Predicted effects of edits to a minibinder against an Acidianus DAC domain-containing protein

The starting design is a 69-residue minibinder that rests its second helix and second strand against a DAC domain-containing protein from Acidianus.

Target sequence: MNLNPLIAIDVNSNIDYLTLFKFISSLKRKFKNIDIAFVIGDGSIIKVGKDEVFRISDSFSVIELMKNFKTIIDDERKKQKFNINNLLKLKKELHRSVMIIVSDKKINSSDEIIFTFDGKKIRLLKGN

Starting binder sequence: DAWIAFAGSELKKYGARVTVSPDGITIEFESPEDNPPEFAGESDDERFDRFVSAFVRFMEIAYDHLMNQ

Co-folded model of the target and the binder:
């Protein structure tokens, strides 16, 4: 398989961390490379320094980063609708074949090939 | 929608179901009692990994269809 997925994790999701750990671990076994971005409810992509995308060596680090980011997000940004426009731009800039958004929130349709995982089921978003 | 029917047939081999709704195409596991017999005795972790394998297969099918329109 030559897919090169971008994984976008919504830090405001209440998805069970063990489930997320298993999901990321399983994806890492199935793809040579996966890249991870973290997003918040207002559509902002979280940066560490200048980096928006992380090639993380292990799934535990993903969970720890998510926990850390979740503790610093202010409540007003948590209440906004999930906006994928910044993620769509990032997917295009990085030339990623597919994107997987990990979120328990409803996400609007897109022309890009985008899947969501809410902790229980996978959905391919319907295009316009 | 021949490709969705094909995807459903392929994912059934993993014990997964494909359903269509107004907001997208969903993949879910069937109930454990509907598991194919070759997965008898699998652990919860093995079962979850099989679900992710079904997802990867679905991504392949969807990508091939959508990019070869």
């Amino acid at each position: 398989m030559n897919l090169n997925p971008l994984i976008a994790i919504d830090v405001n999701s209440n998805i069970d961390y063990l489930t997320l750990f298993k999901f990321i671990s399983s994806l890492k076994r199935k793809f040579k490379n996966i890249d991870i971005a973290f997003v918040i409810g207002d559509g902002s992509i979280i940066k560490v320094g200048k980096d928006e995308v992380f090639r993380i060596s292990d799934s535990f680090s993903v969970i720890e980063l998510m926990k850390n980011f979740k503790t610093i997000i202010d409540d007003e940004r948590k209440k906004q609708k999930f906006n994928i426009n910044n993620l769509l731009k990032l997917k295009k800039e990085l030339h990623r074949s597919v994107m997987i958004i990990v979120s328990d929130k409803k996400i609007n349709s897109s022309d890009e090939i985008i899947f969501t995982f809410d902790g229980k089921k996978i959905r391919l978003l319907k295009g316009n | 929608d021949a490709w969705i029917a094909f995807a459903g047939s392929e994912l059934k081999k993993y014990g997964a179901r494909v359903t269509v709704s107004p907001d997208g195409i969903t993949i879910e596991f069937e109930s454990p009692e509907d598991n194919p017999p070759e997965f008898a005795g699998e652990s919860d972790d093995e079962r979850f990994d099989r679900f992710v394998s079904a997802f990867v297969r679905f991504m392949e099918i969807a990508y091939d269809h959508l990019m070869n329109q």

The binder's strand forms backbone hydrogen bonds with target Ile122 and Leu124. Its helix lays Phe48, Phe51, Val52, Phe55, Phe58 and Met59 across a largely nonpolar surface formed by a target helix and neighbouring strands. Alongside, binder Asp45 pairs with target Lys22, and binder Asp49 with target Arg29 and Lys30.

All structures and outcomes here are computed rather than measured, and may not reflect real binding. Each mutant is compared with the parent, the best design so far, and its edits are kept only where stated.

Mutant 1. Consider serine 53 to glutamine with methionine 59 to phenylalanine. Predicted affinity is greatly lowered. Position 53 loses its hydrogen bond to target Lys30, while the new ring at 59 trades target Phe31 and Ile100 for Leu3 and Val98. A rigid ring may fit less well than flexible methionine, though either edit could be responsible.

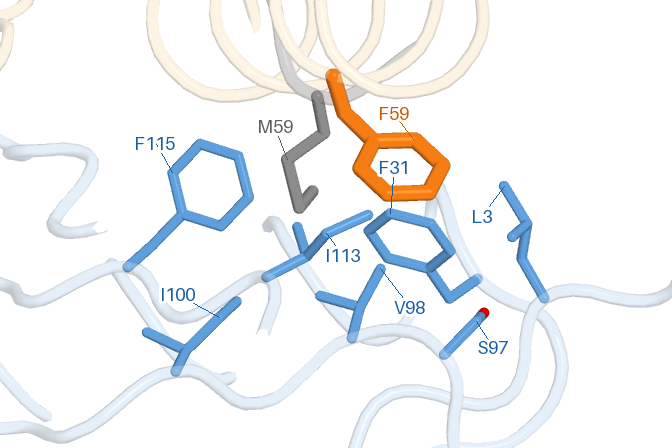
Methionine 59 to phenylalanine, with the old side chain gray, the new one orange and target residues, including Leu3, Phe31 and Phe115, blue. Here and below, any dashes link polar atoms that lie close in one sampled model; some don't hold up in repeat predictions, and the text doesn't count them.

Mutant 2. Engineered into the parent, proline 22 to glycine and aspartate 34 to glutamate roughly preserve predicted binding. Both lie in loops that make little or no contact with the target before or after.

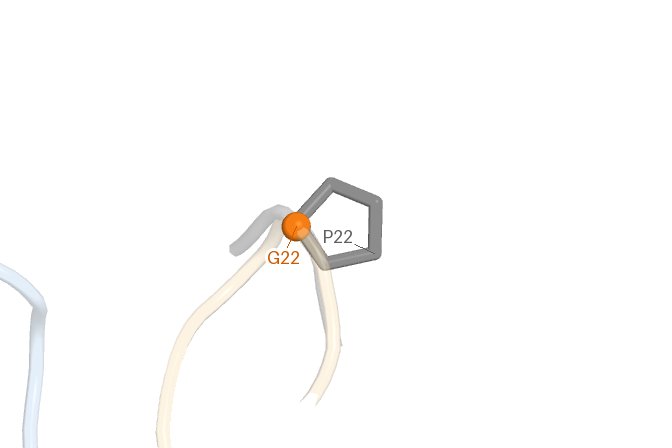
Proline 22 to glycine, with no target residue near enough to draw.

Mutant 3. With aspartate 49 to glutamate and valine 56 to threonine, the binder's modelled hold is essentially unchanged. The longer acid keeps the hydrogen bond to target Ser26 and the salt bridges to Arg29 and Lys30. Threonine, shaped much like valine, still rests against target Lys30 and Phe31.

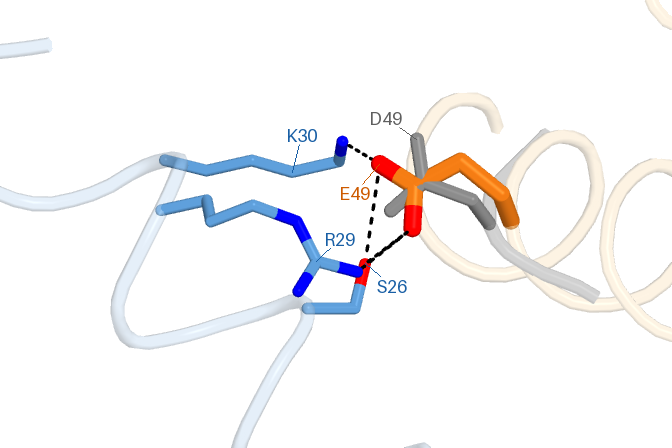
Aspartate 49 to glutamate, beside target Ser26, Arg29 and Lys30.

Mutant 4. Given valine 52 to tyrosine and tyrosine 63 to histidine, binding is expected to fall far short of the parent's. Binder Tyr52 leaves target Leu27 and Lys30 for Phe117, while binder Phe48 loses target Phe23 and Phe117, suggesting that the larger residue crowds its neighbour. Binder His63 hydrogen-bonds to target Ser97 but gives up Ile113.

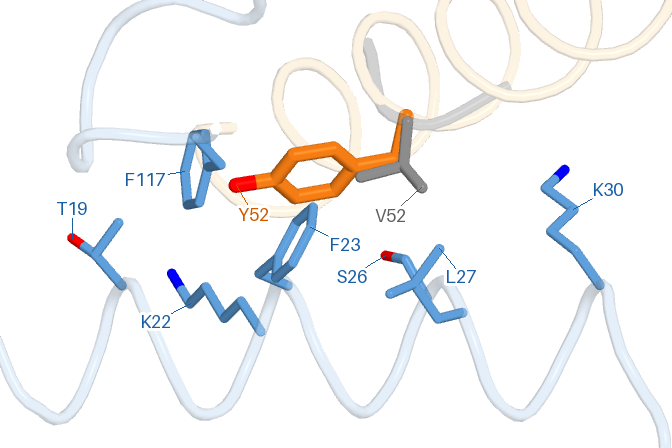
Valine 52 to tyrosine, among target Phe23, Ser26, Leu27 and Phe117.

Mutant 5. When isoleucine 25 to aspartate, valine 52 to tryptophan and valine 56 to leucine are modelled, the complex is strongly destabilized. The strand pairing slips: binder residue 25 now bonds to target Lys126, and binder Ile27 to target Leu124. Binder Leu56 keeps valine's partners, but Trp52, like tyrosine, loses target Leu27 and Lys30. Both its bulk and the strand's new charge may contribute.

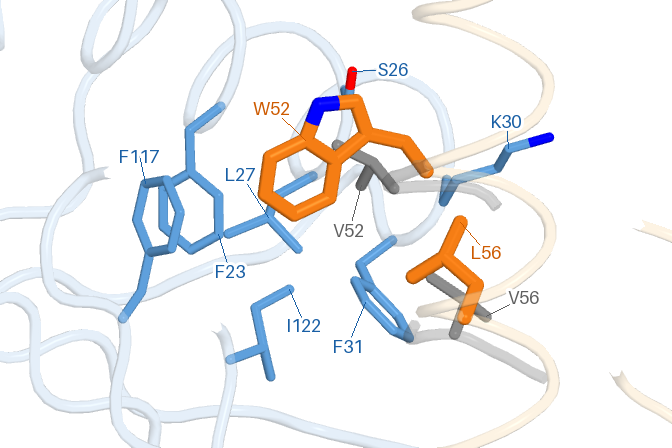
Valine 52 to tryptophan and valine 56 to leucine, near target Phe23, Lys30, Phe31 and Phe117.

Mutant 6. Consider glutamate 30 to leucine with glutamate 60 to glycine. Predicted affinity is raised, and both edits are carried forward. Position 30 has no steady target contact in either form, and position 60 largely withdraws from target Met1. Binder Met59 gains target Leu3 and Val98, but the edited residues' own contacts do not explain the improvement.

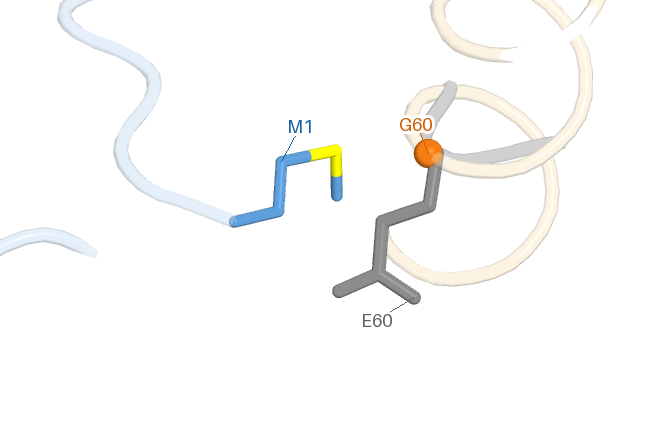
Glutamate 60 to glycine, beside target Met1.

Mutant 7. Engineered into the parent, phenylalanine 48 to methionine and leucine 66 to lysine tighten predicted binding, and both are kept. Binder Met48 retains target Lys22 and Phe23 while releasing Thr19 and Phe117. Binder Lys66 still lies against target Ile113 and adds a hydrogen bond to the backbone of target Asp111, as suits a long carbon chain with a polar tip. Either edit may supply the gain.

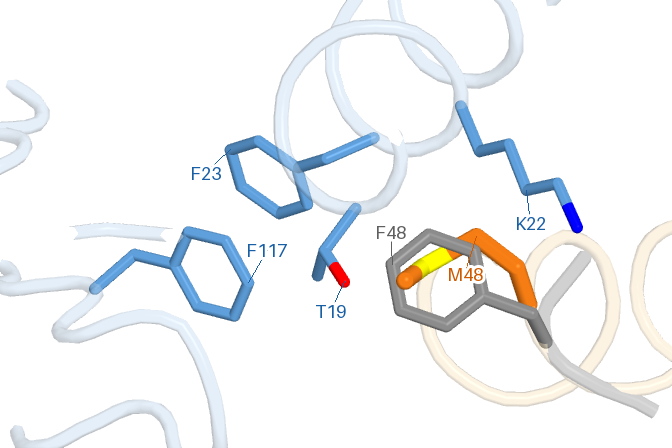
Phenylalanine 48 to methionine, among target Thr19, Lys22, Phe23 and Phe117.

Mutant 8. With methionine 48 to serine, phenylalanine 55 to proline and methionine 59 to glutamine, the modelled hold is far weaker. The binder cannot be placed reliably, so its new contacts are unknown. Three side chains that covered target residues such as Phe23, Phe31 and Phe115 are gone, and proline probably disrupts the helix.

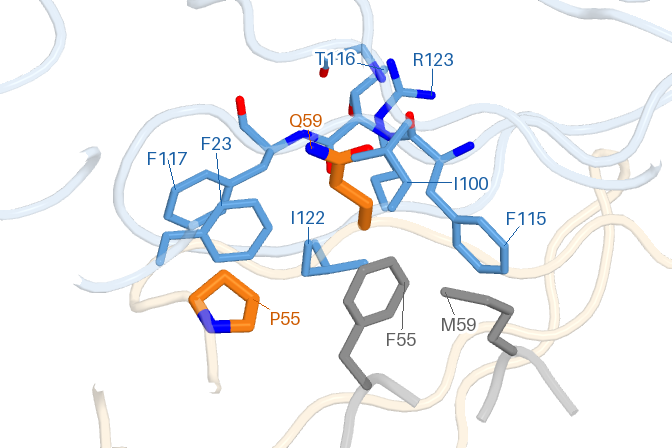
Phenylalanine 55 to proline and methionine 59 to glutamine, overlaid on the parent's pose near target Phe23, Ile100 and Phe115.

Mutant 9. Given glycine 24 to isoleucine, phenylalanine 55 to tryptophan and lysine 66 to tyrosine, binding is expected to fall short of the parent's. Binder Trp55 loses target Phe23 and reaches Pro5, perhaps because the larger ring sits differently. Binder Tyr66 bonds to the target backbone at Gly127 instead of Asp111, and binder Ile24 meets target Arg123 as binder Asp23 loses it. No single cause is isolated.

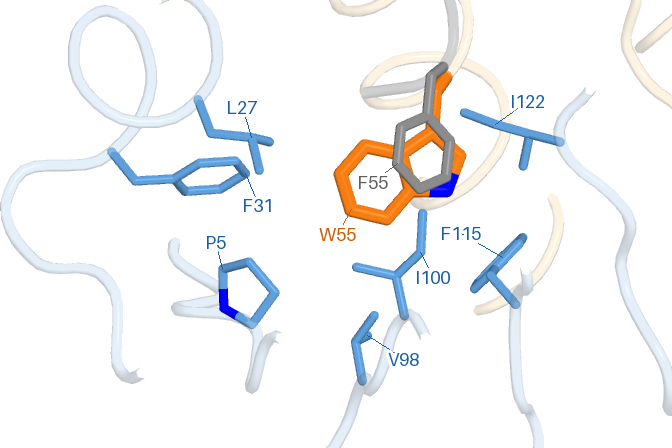
Phenylalanine 55 to tryptophan, among target Pro5, Leu27, Ile100 and Phe115.

Mutant 10. When glycine 24 to glutamate, isoleucine 25 to phenylalanine and tyrosine 63 to methionine are modelled, the complex is about as stable as before. Binder Phe25 keeps the backbone bond to target Leu124, and binder Met63 still covers target Leu3 and Ile113. A new salt bridge from binder Glu24 to target Lys121 may offset one lost between binder Asp23 and target Lys106.

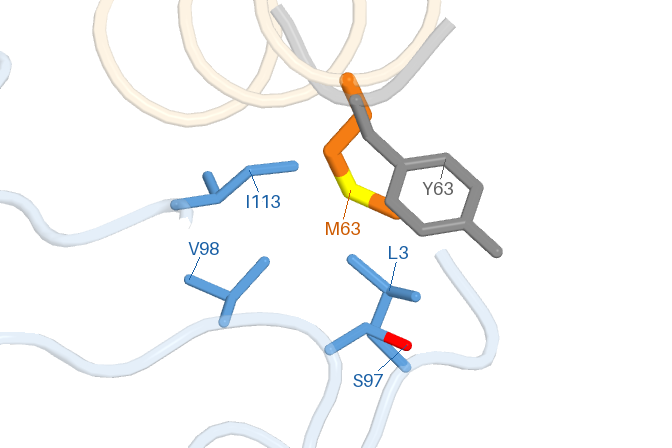
Tyrosine 63 to methionine, among target Leu3, Ser97, Val98 and Ile113.

Mutant 11. Consider phenylalanine 51 to methionine with aspartate 64 to alanine. Predicted affinity is lowered. Binder Met51 keeps target Phe117 but no longer reaches Lys121 or Ile122. Since binder Asp64 only grazes target Met1 in the parent, losing the broad ring is the likelier cause.

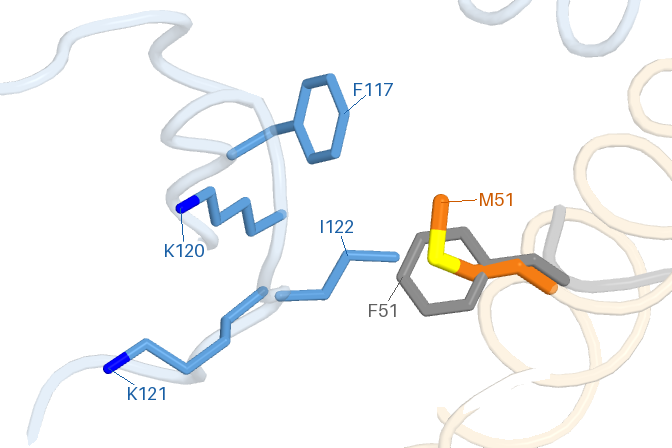
Phenylalanine 51 to methionine, beside target Phe117, Lys121 and Ile122.

Mutant 12. Engineered into the parent, isoleucine 27 to glycine and phenylalanine 55 to histidine greatly loosen predicted binding. Glycine keeps the backbone bond to target Ile122 but has no side chain to set against it. The more polar histidine retains target Ile122 while losing Phe23, Leu27, Ile100 and Phe115. Together they probably hollow out the nonpolar centre.

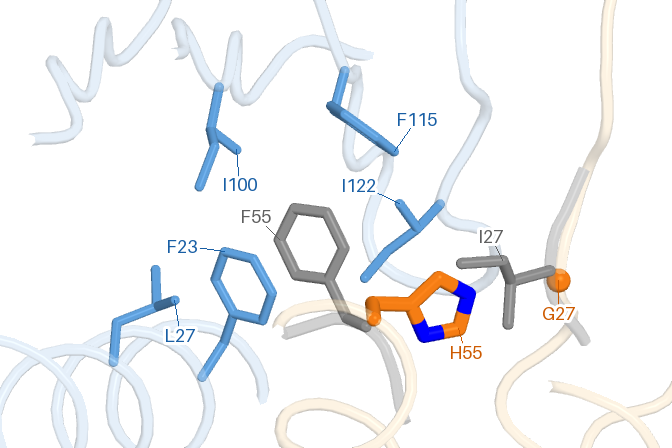
Isoleucine 27 to glycine and phenylalanine 55 to histidine, near target Phe23, Phe115 and Ile122.

Mutant 13. With phenylalanine 29 to methionine and lysine 66 to leucine, the modelled hold is about the same. Position 29 has no steady target contact either way. Binder Leu66 keeps target Ile113 without the bond to Asp111, suggesting that this bond is dispensable.

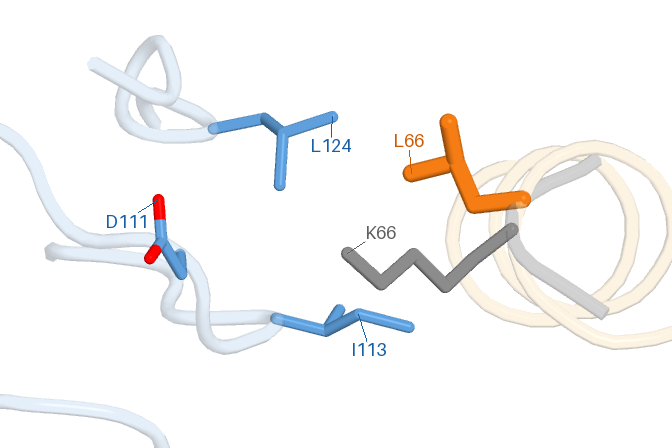
Lysine 66 to leucine, beside target Asp111, Ile113 and Leu124.

Mutant 14. Given aspartate 49 to threonine and methionine 59 to leucine, the mutant is expected to bind less well than the parent. Binder Thr49 hydrogen-bonds to target Arg29 but forfeits the salt bridges and the bond to target Ser26. Binder Leu59 keeps methionine's partners and adds target Met1, so the lost charge seems the likelier explanation.

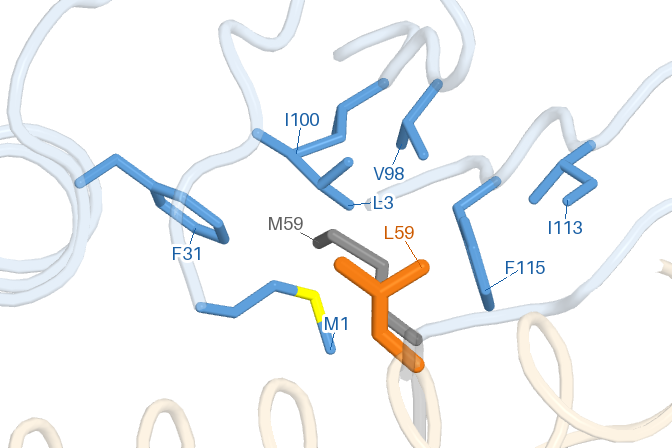
Methionine 59 to leucine, among target Met1, Leu3, Phe31 and Phe115.

Mutant 15. When alanine 16 to valine, aspartate 34 to glutamate and glycine 60 to glutamate are modelled, the complex is stabilized, and all three edits are kept. Binder Glu34 and Glu28 both gain salt bridges to target Lys120. Binder Val16 makes no steady contact, and the restored Glu60 only brushes target Leu3. The charge pairing plausibly helps, but it is absent with the same edit at 34 in mutant 2, so context appears to matter.

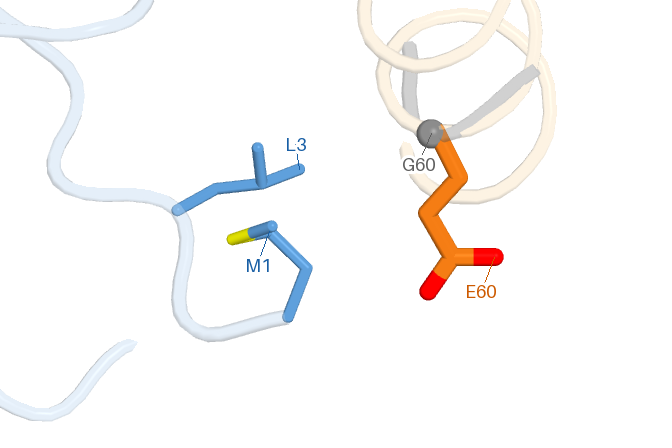
Glycine 60 to glutamate, beside target Met1 and Leu3.

Mutant 16. Consider aspartate 49 to leucine with tyrosine 63 to arginine. Predicted affinity is lowered. Leucine touches target Ser26 and Arg29 but cannot replace the acid's hydrogen bond or salt bridge. Arginine keeps target Ile113 while losing Met1, Leu3 and Ser97. Binder Glu28 also parts from target Lys120, and any of these losses may contribute.

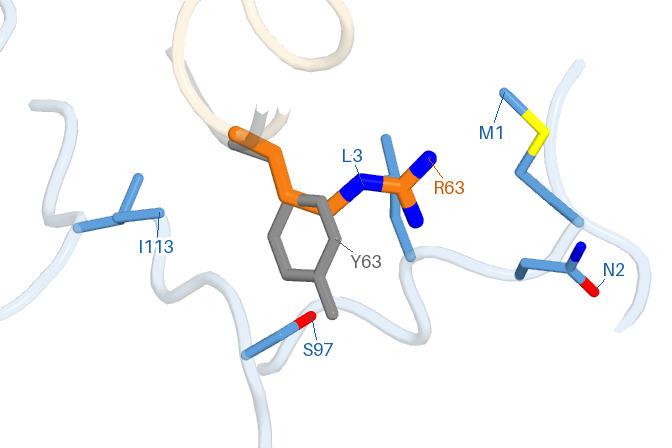
Tyrosine 63 to arginine, near target Met1, Leu3, Ser97 and Ile113.

Mutant 17. Engineered into the parent, methionine 48 to arginine and tyrosine 63 to histidine loosen predicted binding. Binder Arg48 loses target Phe23 and brings a positive charge close to target Lys22, which probably repels it. The smaller binder His63 loses target Met1 and Ser97, and binder Glu28 again releases target Lys120.

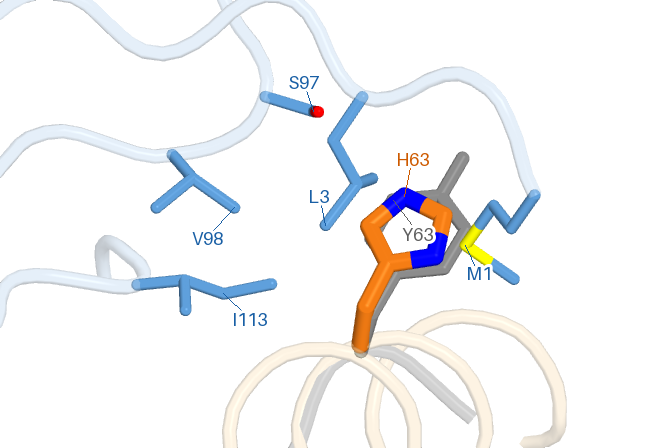
Tyrosine 63 to histidine, near target Met1, Leu3, Ser97 and Ile113.

The best design overall is mutant 15, which has a confidently modelled interface and is predicted to bind far better than the start. It carries alanine 16 to valine, glutamate 30 to leucine, aspartate 34 to glutamate, phenylalanine 48 to methionine and leucine 66 to lysine.

Final binder sequence: DAWIAFAGSELKKYGVRVTVSPDGITIEFLSPEENPPEFAGESDDERMDRFVSAFVRFMEIAYDHKMNQ

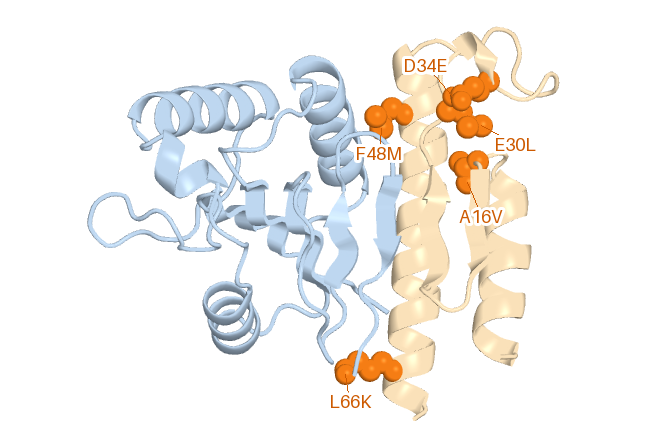
The final complex, with the target pale blue, the binder pale orange and side chains that differ from the start as orange spheres.

The predictions favour a binder that pairs a strand with target Ile122, through binder Ile27, and covers the adjoining nonpolar surface with a closely fitting helix. On that helix they favour phenylalanine at 51 and 55, compact valine at 52, methionine at 48 and 59, and tyrosine or methionine at 63. Around this core they favour acids facing the target's basic residues: aspartate or glutamate at 49 for target Arg29, and glutamates at 28 and 34 for target Lys120. Binder position 56 accepts valine or threonine, and 66 lysine or leucine.

Because the edits come in groups, these preferences are inferences. On that basis, the predictions disfavour large rings at 52 or 59, proline, histidine or tryptophan at 55, an uncharged residue at 49, arginine at 48, arginine or histidine at 63, and aspartate at 25 or glycine at 27 in the pairing strand.